Scientist: A tryptophan in a loop stands out at this site on the target, a bacterial DUF1330 domain-containing protein. The target's sequence is: MKSYVLGLLYMDNWDWYEKYYPATAKLIDEHGGKYLASGVKPDMKEGNEQPSAYVLLEFPDLASAQNWYQDPKYQSLKDLRMTGGRSEIYIIPGGV

The starting binder, a nanobody, is: EVQLVESGGGLVQAGGSLRLSCVASGIDVEKNYMAWYRQPPGNERDWVATIIDDSTRYADSVKGRFTVSRDNAKNTLYLQMNSLEPEDTATYYCWDNSNRIWGQGTLVTVSS

Backbone model:
């Protein structure tokens, strides 16, 4: 059963992005993940806080998504991303 | 289908200027993470500039000489290149990071 990661980003700056993205994309790939969608200012239909950006990842299973997020190599990248603002990161089991 | 088409490359003398364009279809450049890369002859692709929403960032080698911008009405990304040097000679590529798509590239040759 595939698993997904939804990231909603609320950023004050993007100074971290060029160091963060290549290393993070490589690490996601090493855990079997792939990007399904990403961009800025998603079209908010309901709610009251506009995300600066969004990302949707797919992993082959829940364990792969959890292992990626807990990977020691990701912890410094996560810290780097947090210098730009706050994020809401969700690991979502697949299937309905 | 997402498509990026670069133009504006050519031969220019050192100290000169060029403006590159990247016309996009199938996406909104305003809504995506957009960048310029370049590949000097015989070398790897190097990052040049990024525009995310209203934030711009530049490689140290081009800071103060190059400016990335976009025209949302024309769905076009620009790279204004000033004070060109022979080491700026490369094929320049538009990159849509959100969809992981490259353009075809446009060649810039800077002669001394």
């Amino acid at each position: 059963m595939k698993s997904y990661v939804l990231g909603l980003l609320y950023m004050d700056n993007w100074d971290w992005y060029e160091k963060y993205y290549p290393a993070t994309a490589k690490l996601i790939d090493e855990h079997g993940g792939k990007y399904l969608a990403s961009g800025v200012k998603p079209d908010m239909k309901e709610g009251n806080e506009q995300p600066s950006a969004y990302v949707l990842l797919e992993f082959p299973d829940l364990a792969s998504a959890q292992n990626w997020y807990q990977d020691p190599k990701y912890q410094s990248l996560k810290d780097l991303r947090m210098t730009g603002g706050r994020s809401e990161i969700y690991i979502i089991p697949g299937g309905v | 289908e997402v498509q990026l088409v670069e133009s504006g490359g050519g031969l220019v003398q050192a100290g000169g200027s060029l403006r590159l364009s990247c016309v996009a279809s199938g996406i909104d450049v305003e809504k995506n993470y957009m960048a310029w890369y370049r590949q000097p002859p015989g070398n790897e692709r190097d990052w040049v500039a990024t525009i995310i929403d209203d934030s711009t960032r530049y490689a140290d080698s081009v800071k103060g000489r190059f400016t990335v911008s976009r025209d949302n009405a024309k769905n076009t990304l620009y790279l204004q290149m000033n004070s060109l040097e022979p080491e700026d000679t490369a094929t320049y590529y538009c990159w849509d990071n959100s969809n992981r798509i490259w353009g075809q590239g446009t060649l810039v040759t800077v002669s001394s």

Colleague: Every structure and binding effect here is a computational prediction, with no measurement behind it. Numbering is sequential along each chain, not by an antibody scheme. That tryptophan is the target's W14. Nearby, a helix presents Y17, E18 and Y21, and a strand runs through S38 and V40 toward K41. Each step is compared with the incumbent, the best design so far.

Scientist: Is it true that Y to H at position 33, in CDR1, weakens binding?

Colleague: Yes, predicted binding is poorer. The binder's tyrosine lies against the target's W14, Y17, G39, V40 and A53. Histidine keeps Y17 and G39 and hydrogen-bonds to Y17, but that bond apparently does not make it a better fit.

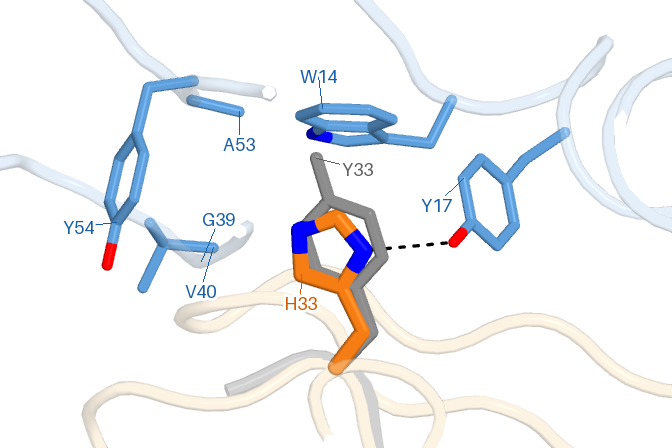
Y to H at 33 near the target's W14, Y17 and V40, with the old side chain gray, the new one orange and target residues blue. In every panel, a dashed line is a polar contact in that particular model; the text follows the consensus of the predictions, so the two can differ.

Scientist: Is binding better after K to Y at position 31, or not?

Colleague: Better, the prediction says, and this becomes the incumbent. This CDR1 residue keeps its backbone hydrogen bond with the target's V40, and trades a bond to K41's backbone for packing against K41. The binder's E30 also gains a salt bridge to K41. A neutral ring plausibly suits that lysine better than another positive charge.

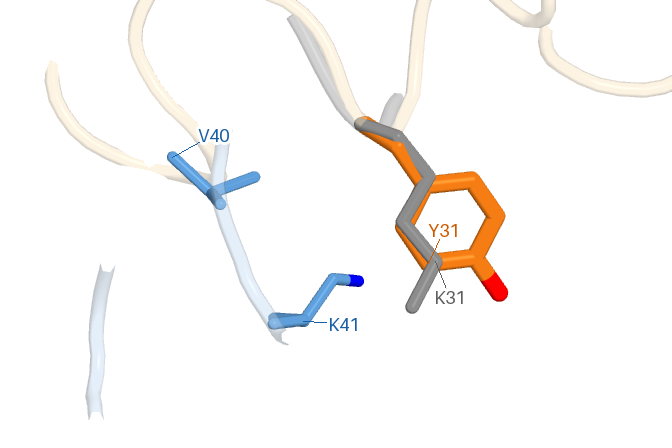
K to Y at 31 beside the target's V40 and K41.

Scientist: Summarise the effect of N to Y at 32, D to I at 53 and S to F at 98 together.

Colleague: Predicted binding is about the same, so the incumbent stays. In CDR1, position 32 still only grazes the target. In CDR2, I53 gives up a salt bridge to the target's K41 and packs against V40, K41 and S52. In CDR3, F98 trades a hydrogen bond to the target's S38 backbone for packing along Y35 to S38. Gains and losses may cancel.

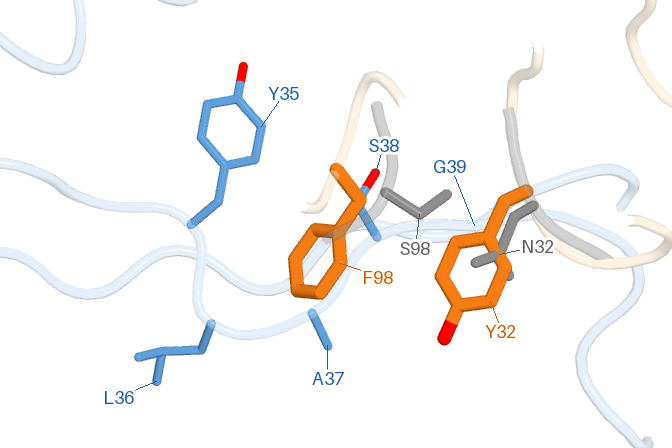
S to F at 98 and N to Y at 32, with the target's Y35 to G39.

Scientist: Is T to N at position 50, in CDR2, worse than the incumbent?

Colleague: No, they are predicted to be comparable. Both side chains hydrogen-bond to the target's E18, so the swap preserves that role. It is not kept.

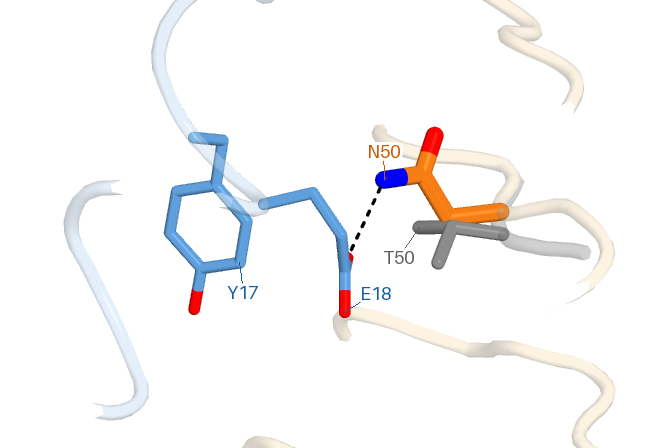
T to N at 50 near the target's Y17 and E18.

Scientist: Should I expect R to I at position 57 to boost binding?

Colleague: Yes, a boost is predicted, and the swap is kept. This CDR2 arginine has a salt bridge and a hydrogen bond with the target's D15. Isoleucine abandons both and rests against W14. Exposed charge pairs compete with water, so covering the tryptophan may be worth more.

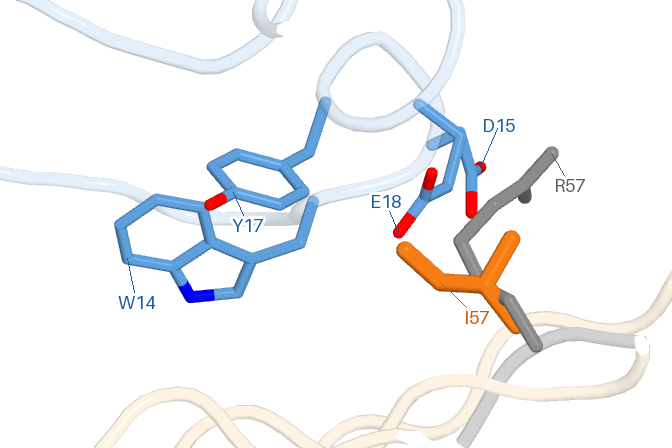
R to I at 57 with the target's W14, D15, Y17 and E18.

Scientist: Would I be right that M to I at position 34 binds more poorly?

Colleague: Yes, far more poorly in the prediction. Neither residue steadily touches the target, so direct contacts do not explain it. This position usually points into the nanobody's core, where branching might disturb support for CDR1.

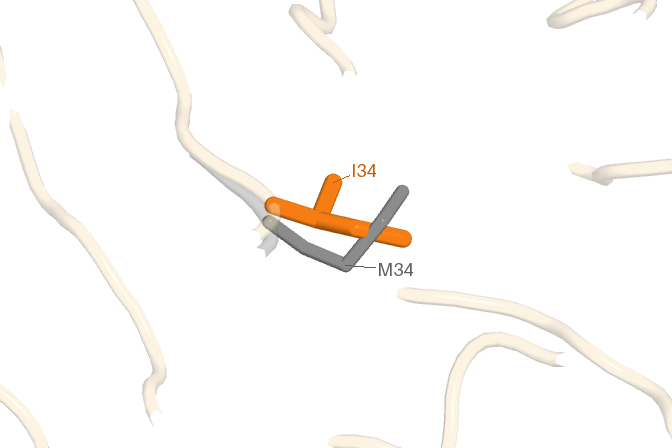
M to I at 34, with no target residue close enough to draw.

Scientist: Does Y to N at position 33 improve binding, or not?

Colleague: It does not; predicted binding is worse. Asparagine hydrogen-bonds to the target's Y17 but loses the packing against W14, Y17, G39 and V40. As with histidine, the new bond brings no net benefit.

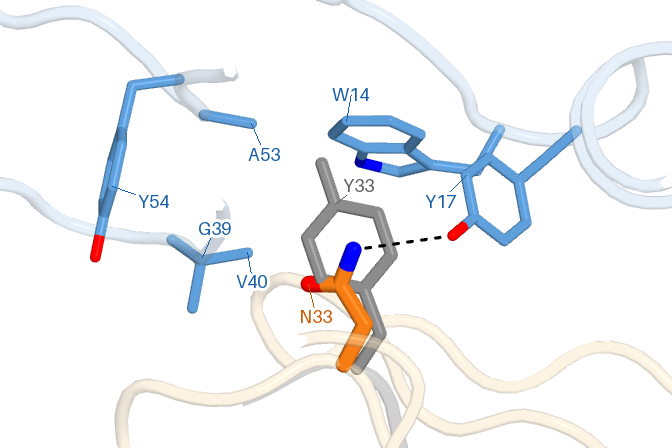
Y to N at 33 among the target's W14, Y17, G39 and V40.

Scientist: Sum up Y to G at 31, Y to H at 33 and R to T at 100.

Colleague: Predicted binding is greatly reduced, and the binder cannot be placed reliably. The old residues pack on the target's K41, cover the patch around Y17 and hydrogen-bond to Y21, respectively. Histidine at 33 is unfavorable alone, but the blame here cannot be apportioned.

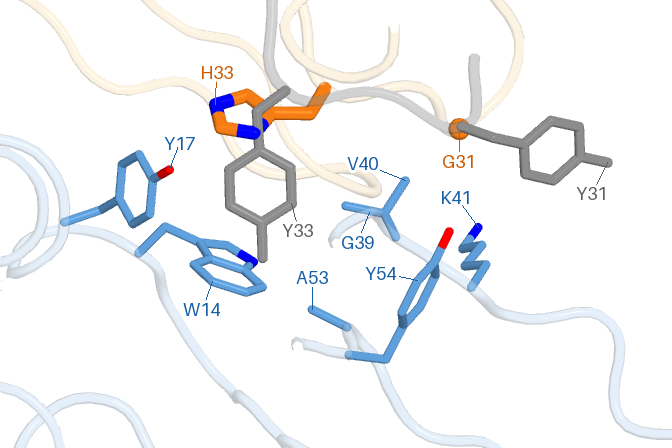
Y to H at 33 and Y to G at 31, with the target's W14, Y17, V40 and K41.

Scientist: Does N to V at position 97, in CDR3, bind worse than the incumbent?

Colleague: No, the predictions are comparable, and the incumbent stands. Valine keeps the packing against the target's Y21 while dropping hydrogen bonds to Y17 and Y21, which suggests those bonds are dispensable.

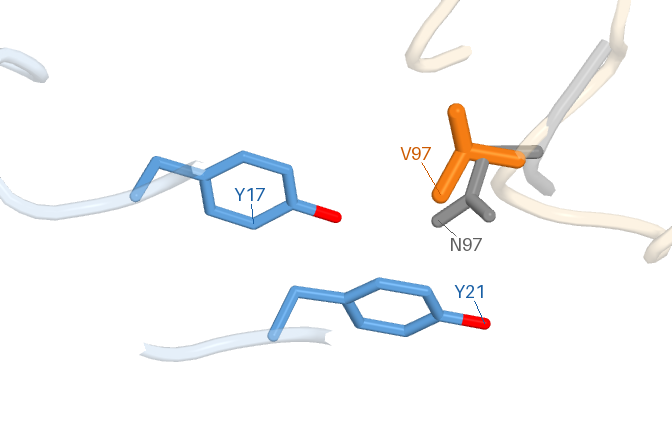
N to V at 97 beside the target's Y17 and Y21.

Scientist: Should I expect a boost from D to P at 53, S to F at 55 and R to S at 100?

Colleague: No, expect a steep decline, with no trustworthy modelled complex. The swaps remove the salt bridge from the binder's D53 to the target's K41, a small residue against W14 and the arginine bonded to Y21. Proline might also distort CDR2, but no single swap is isolated.

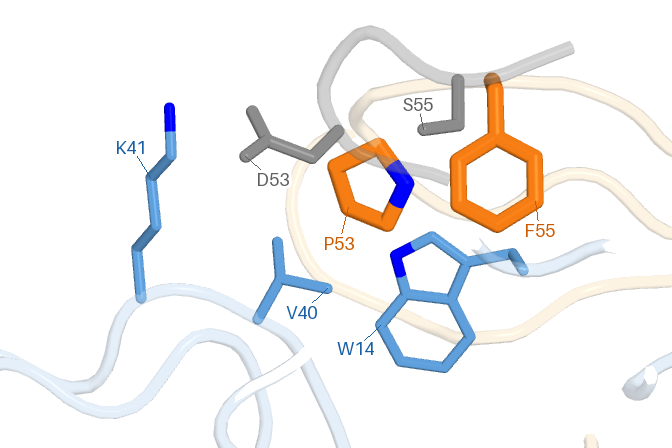
D to P at 53 and S to F at 55, with the target's W14, V40 and K41.

Scientist: Is it true that I to M at position 52, in CDR2, weakens binding?

Colleague: Yes, the predicted loss is large. Methionine still touches the target's W14 and Y17, but the binder's T50 loses its bond to E18 and its D53 loses the salt bridge to K41. Isoleucine's compact, branched shape may seat the loop better than a flexible chain.

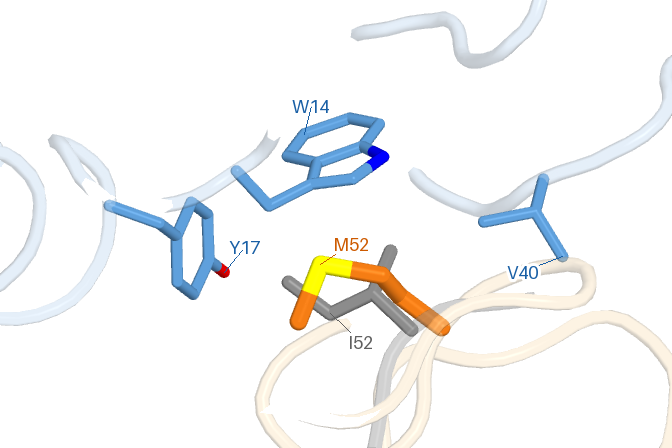
I to M at 52 with the target's W14, Y17 and V40.

Scientist: Is binding better after Y to S at position 33, or not?

Colleague: Not better; it is predicted to be about unchanged, so tyrosine stays. Serine hydrogen-bonds to the target's Y17 and loses the ring's packing, as asparagine does, so lost packing alone cannot explain these outcomes. The binder's I52 now reaches V40 and its D53 reaches W14, hinting that a small residue lets neighbors compensate.

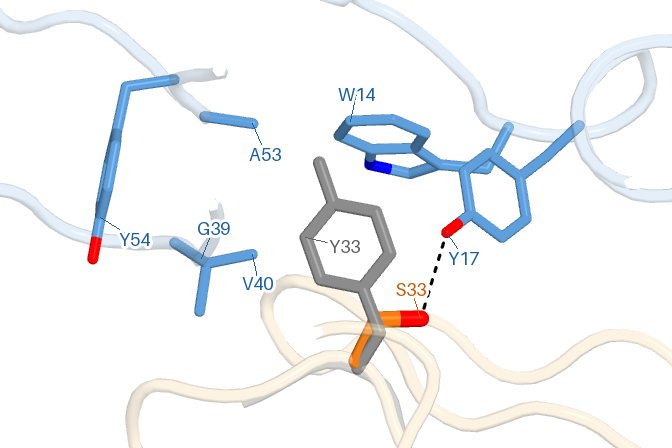
Y to S at 33 among the target's W14, Y17, G39 and V40.

Scientist: Summarise the consequence of Y to F at position 31.

Colleague: Essentially unaltered binding is predicted, and the incumbent holds. Phenylalanine keeps the backbone bond with the target's V40 and the packing against K41, so the hydroxyl seems unnecessary.

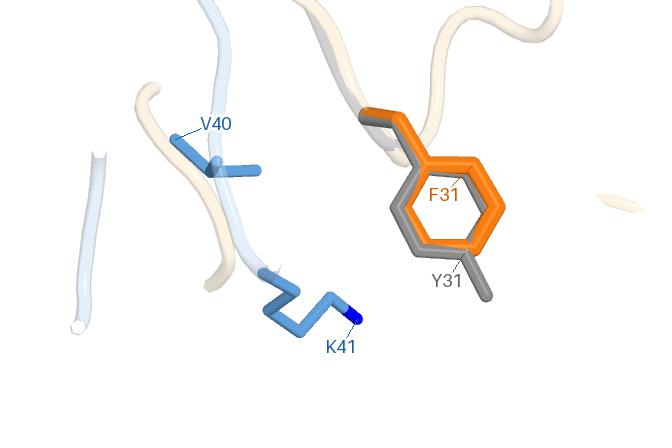
Y to F at 31 beside the target's V40 and K41.

Scientist: Is the variant with V to I at 29, Y to I at 33 and W to M at 95 worse than the incumbent?

Colleague: No, it is predicted to be better, and all three carry forward. In CDR1, I29 makes no steady target contact, while I33 packs against the target's Y17 and V40. In CDR3, M95 just brushes Y21. The binder's N97 and S98 gain backbone hydrogen bonds to Y21 and S38, though T50 loses its bond to E18. CDR3 may sit more snugly, but the credit belongs to the set.

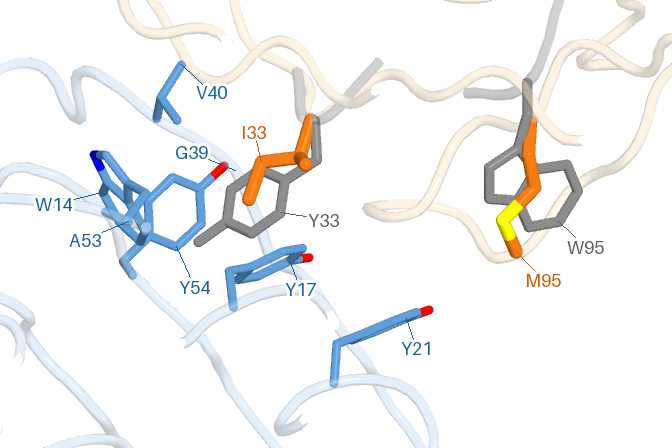
Y to I at 33 and W to M at 95, with the target's Y17, Y21 and V40.

Scientist: Should I expect Y to P at position 31 to boost binding?

Colleague: No, a decline is predicted. The backbone bond with the target's V40 survives, presumably through the carbonyl, but packing on K41 goes. The binder's E30 also loses its salt bridge to K41, and I33 loses V40. The backbone bond alone appears insufficient.

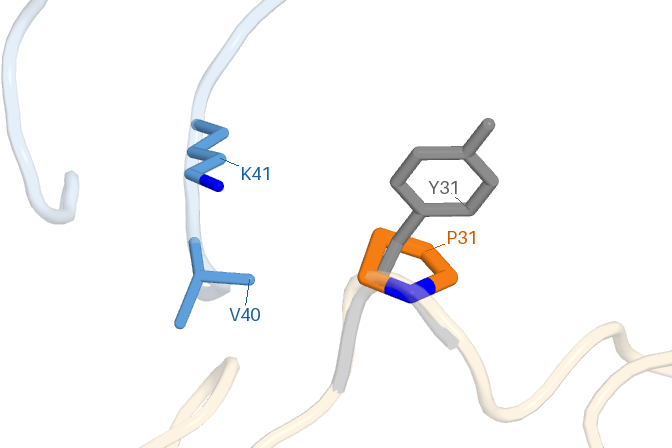
Y to P at 31 beside the target's V40 and K41.

Scientist: Would I be right that I to R at position 52 binds more poorly?

Colleague: Yes, far more poorly in the prediction. Arginine still touches the target's W14 and Y17 and adds a salt bridge to E18, but the binder's I57 loses W14 and its T50 loses Y17. As with methionine, a long, flexible chain seems to unsettle its neighbors.

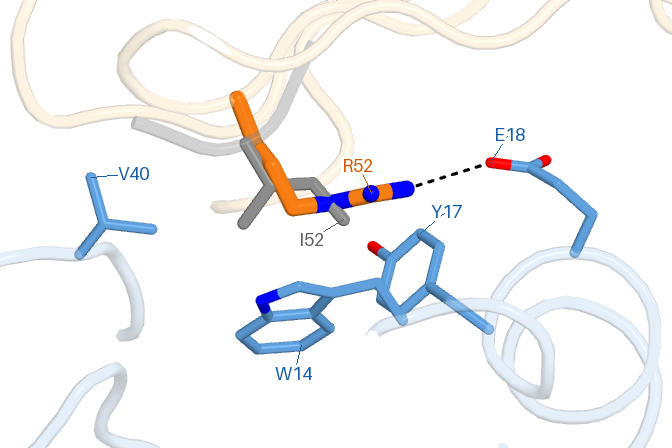
I to R at 52 with the target's W14, Y17, E18 and V40.

Scientist: Is binding better after Y to I at 31, I to W at 33 and N to M at 97, or not?

Colleague: Not better; it is predicted to be much worse, with no dependable placement. The old residues meet the target at K41, at Y17 and V40, and at Y17 and Y21, respectively. Tryptophan could crowd the interface, but the causes cannot be separated.

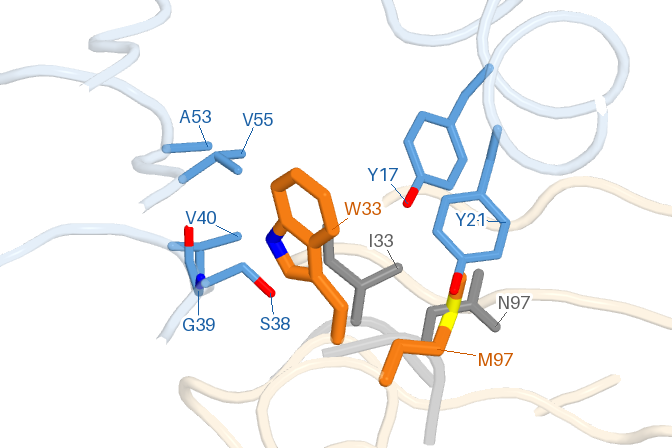
I to W at 33 and N to M at 97, with the target's Y17, Y21 and V40.

Scientist: Which design comes out best overall?

Colleague: The one carrying I29, Y31, I33, I57 and M95, with a confidently modelled interface and predicted binding far above the start: EVQLVESGGGLVQAGGSLRLSCVASGIDIEYNIMAWYRQPPGNERDWVATIIDDSTIYADSVKGRFTVSRDNAKNTLYLQMNSLEPEDTATYYCMDNSNRIWGQGTLVTVSS

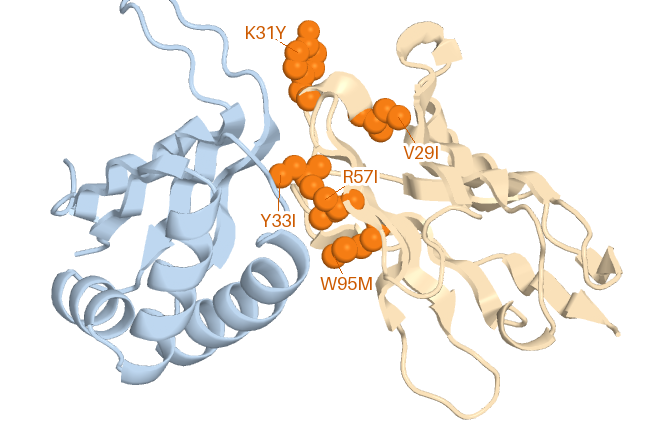
The final complex, with the target pale blue, the binder pale orange and side chains that differ from the start as orange spheres.

Scientist: What does this target want from a binder?

Colleague: The predictions favor compact, nonpolar cover for the target's W14, Y17 and V40, supplied by isoleucines at binder positions 52, 57 and 33, the last supported only in combination. They favor tyrosine or phenylalanine at 31, bonded by its backbone to V40 and lying against K41, which the binder's E30 and D53 meet with negative charge. In CDR3, position 97 packs on the target's Y21 as asparagine or valine, and the binder's S98 hydrogen-bonds with S38.

They disfavor long, flexible side chains at 52, histidine or asparagine at 33, proline at 31 and isoleucine in place of the binder's M34. Beside these aromatic target residues, a new hydrogen bond or salt bridge appears to matter less than a side chain that fits.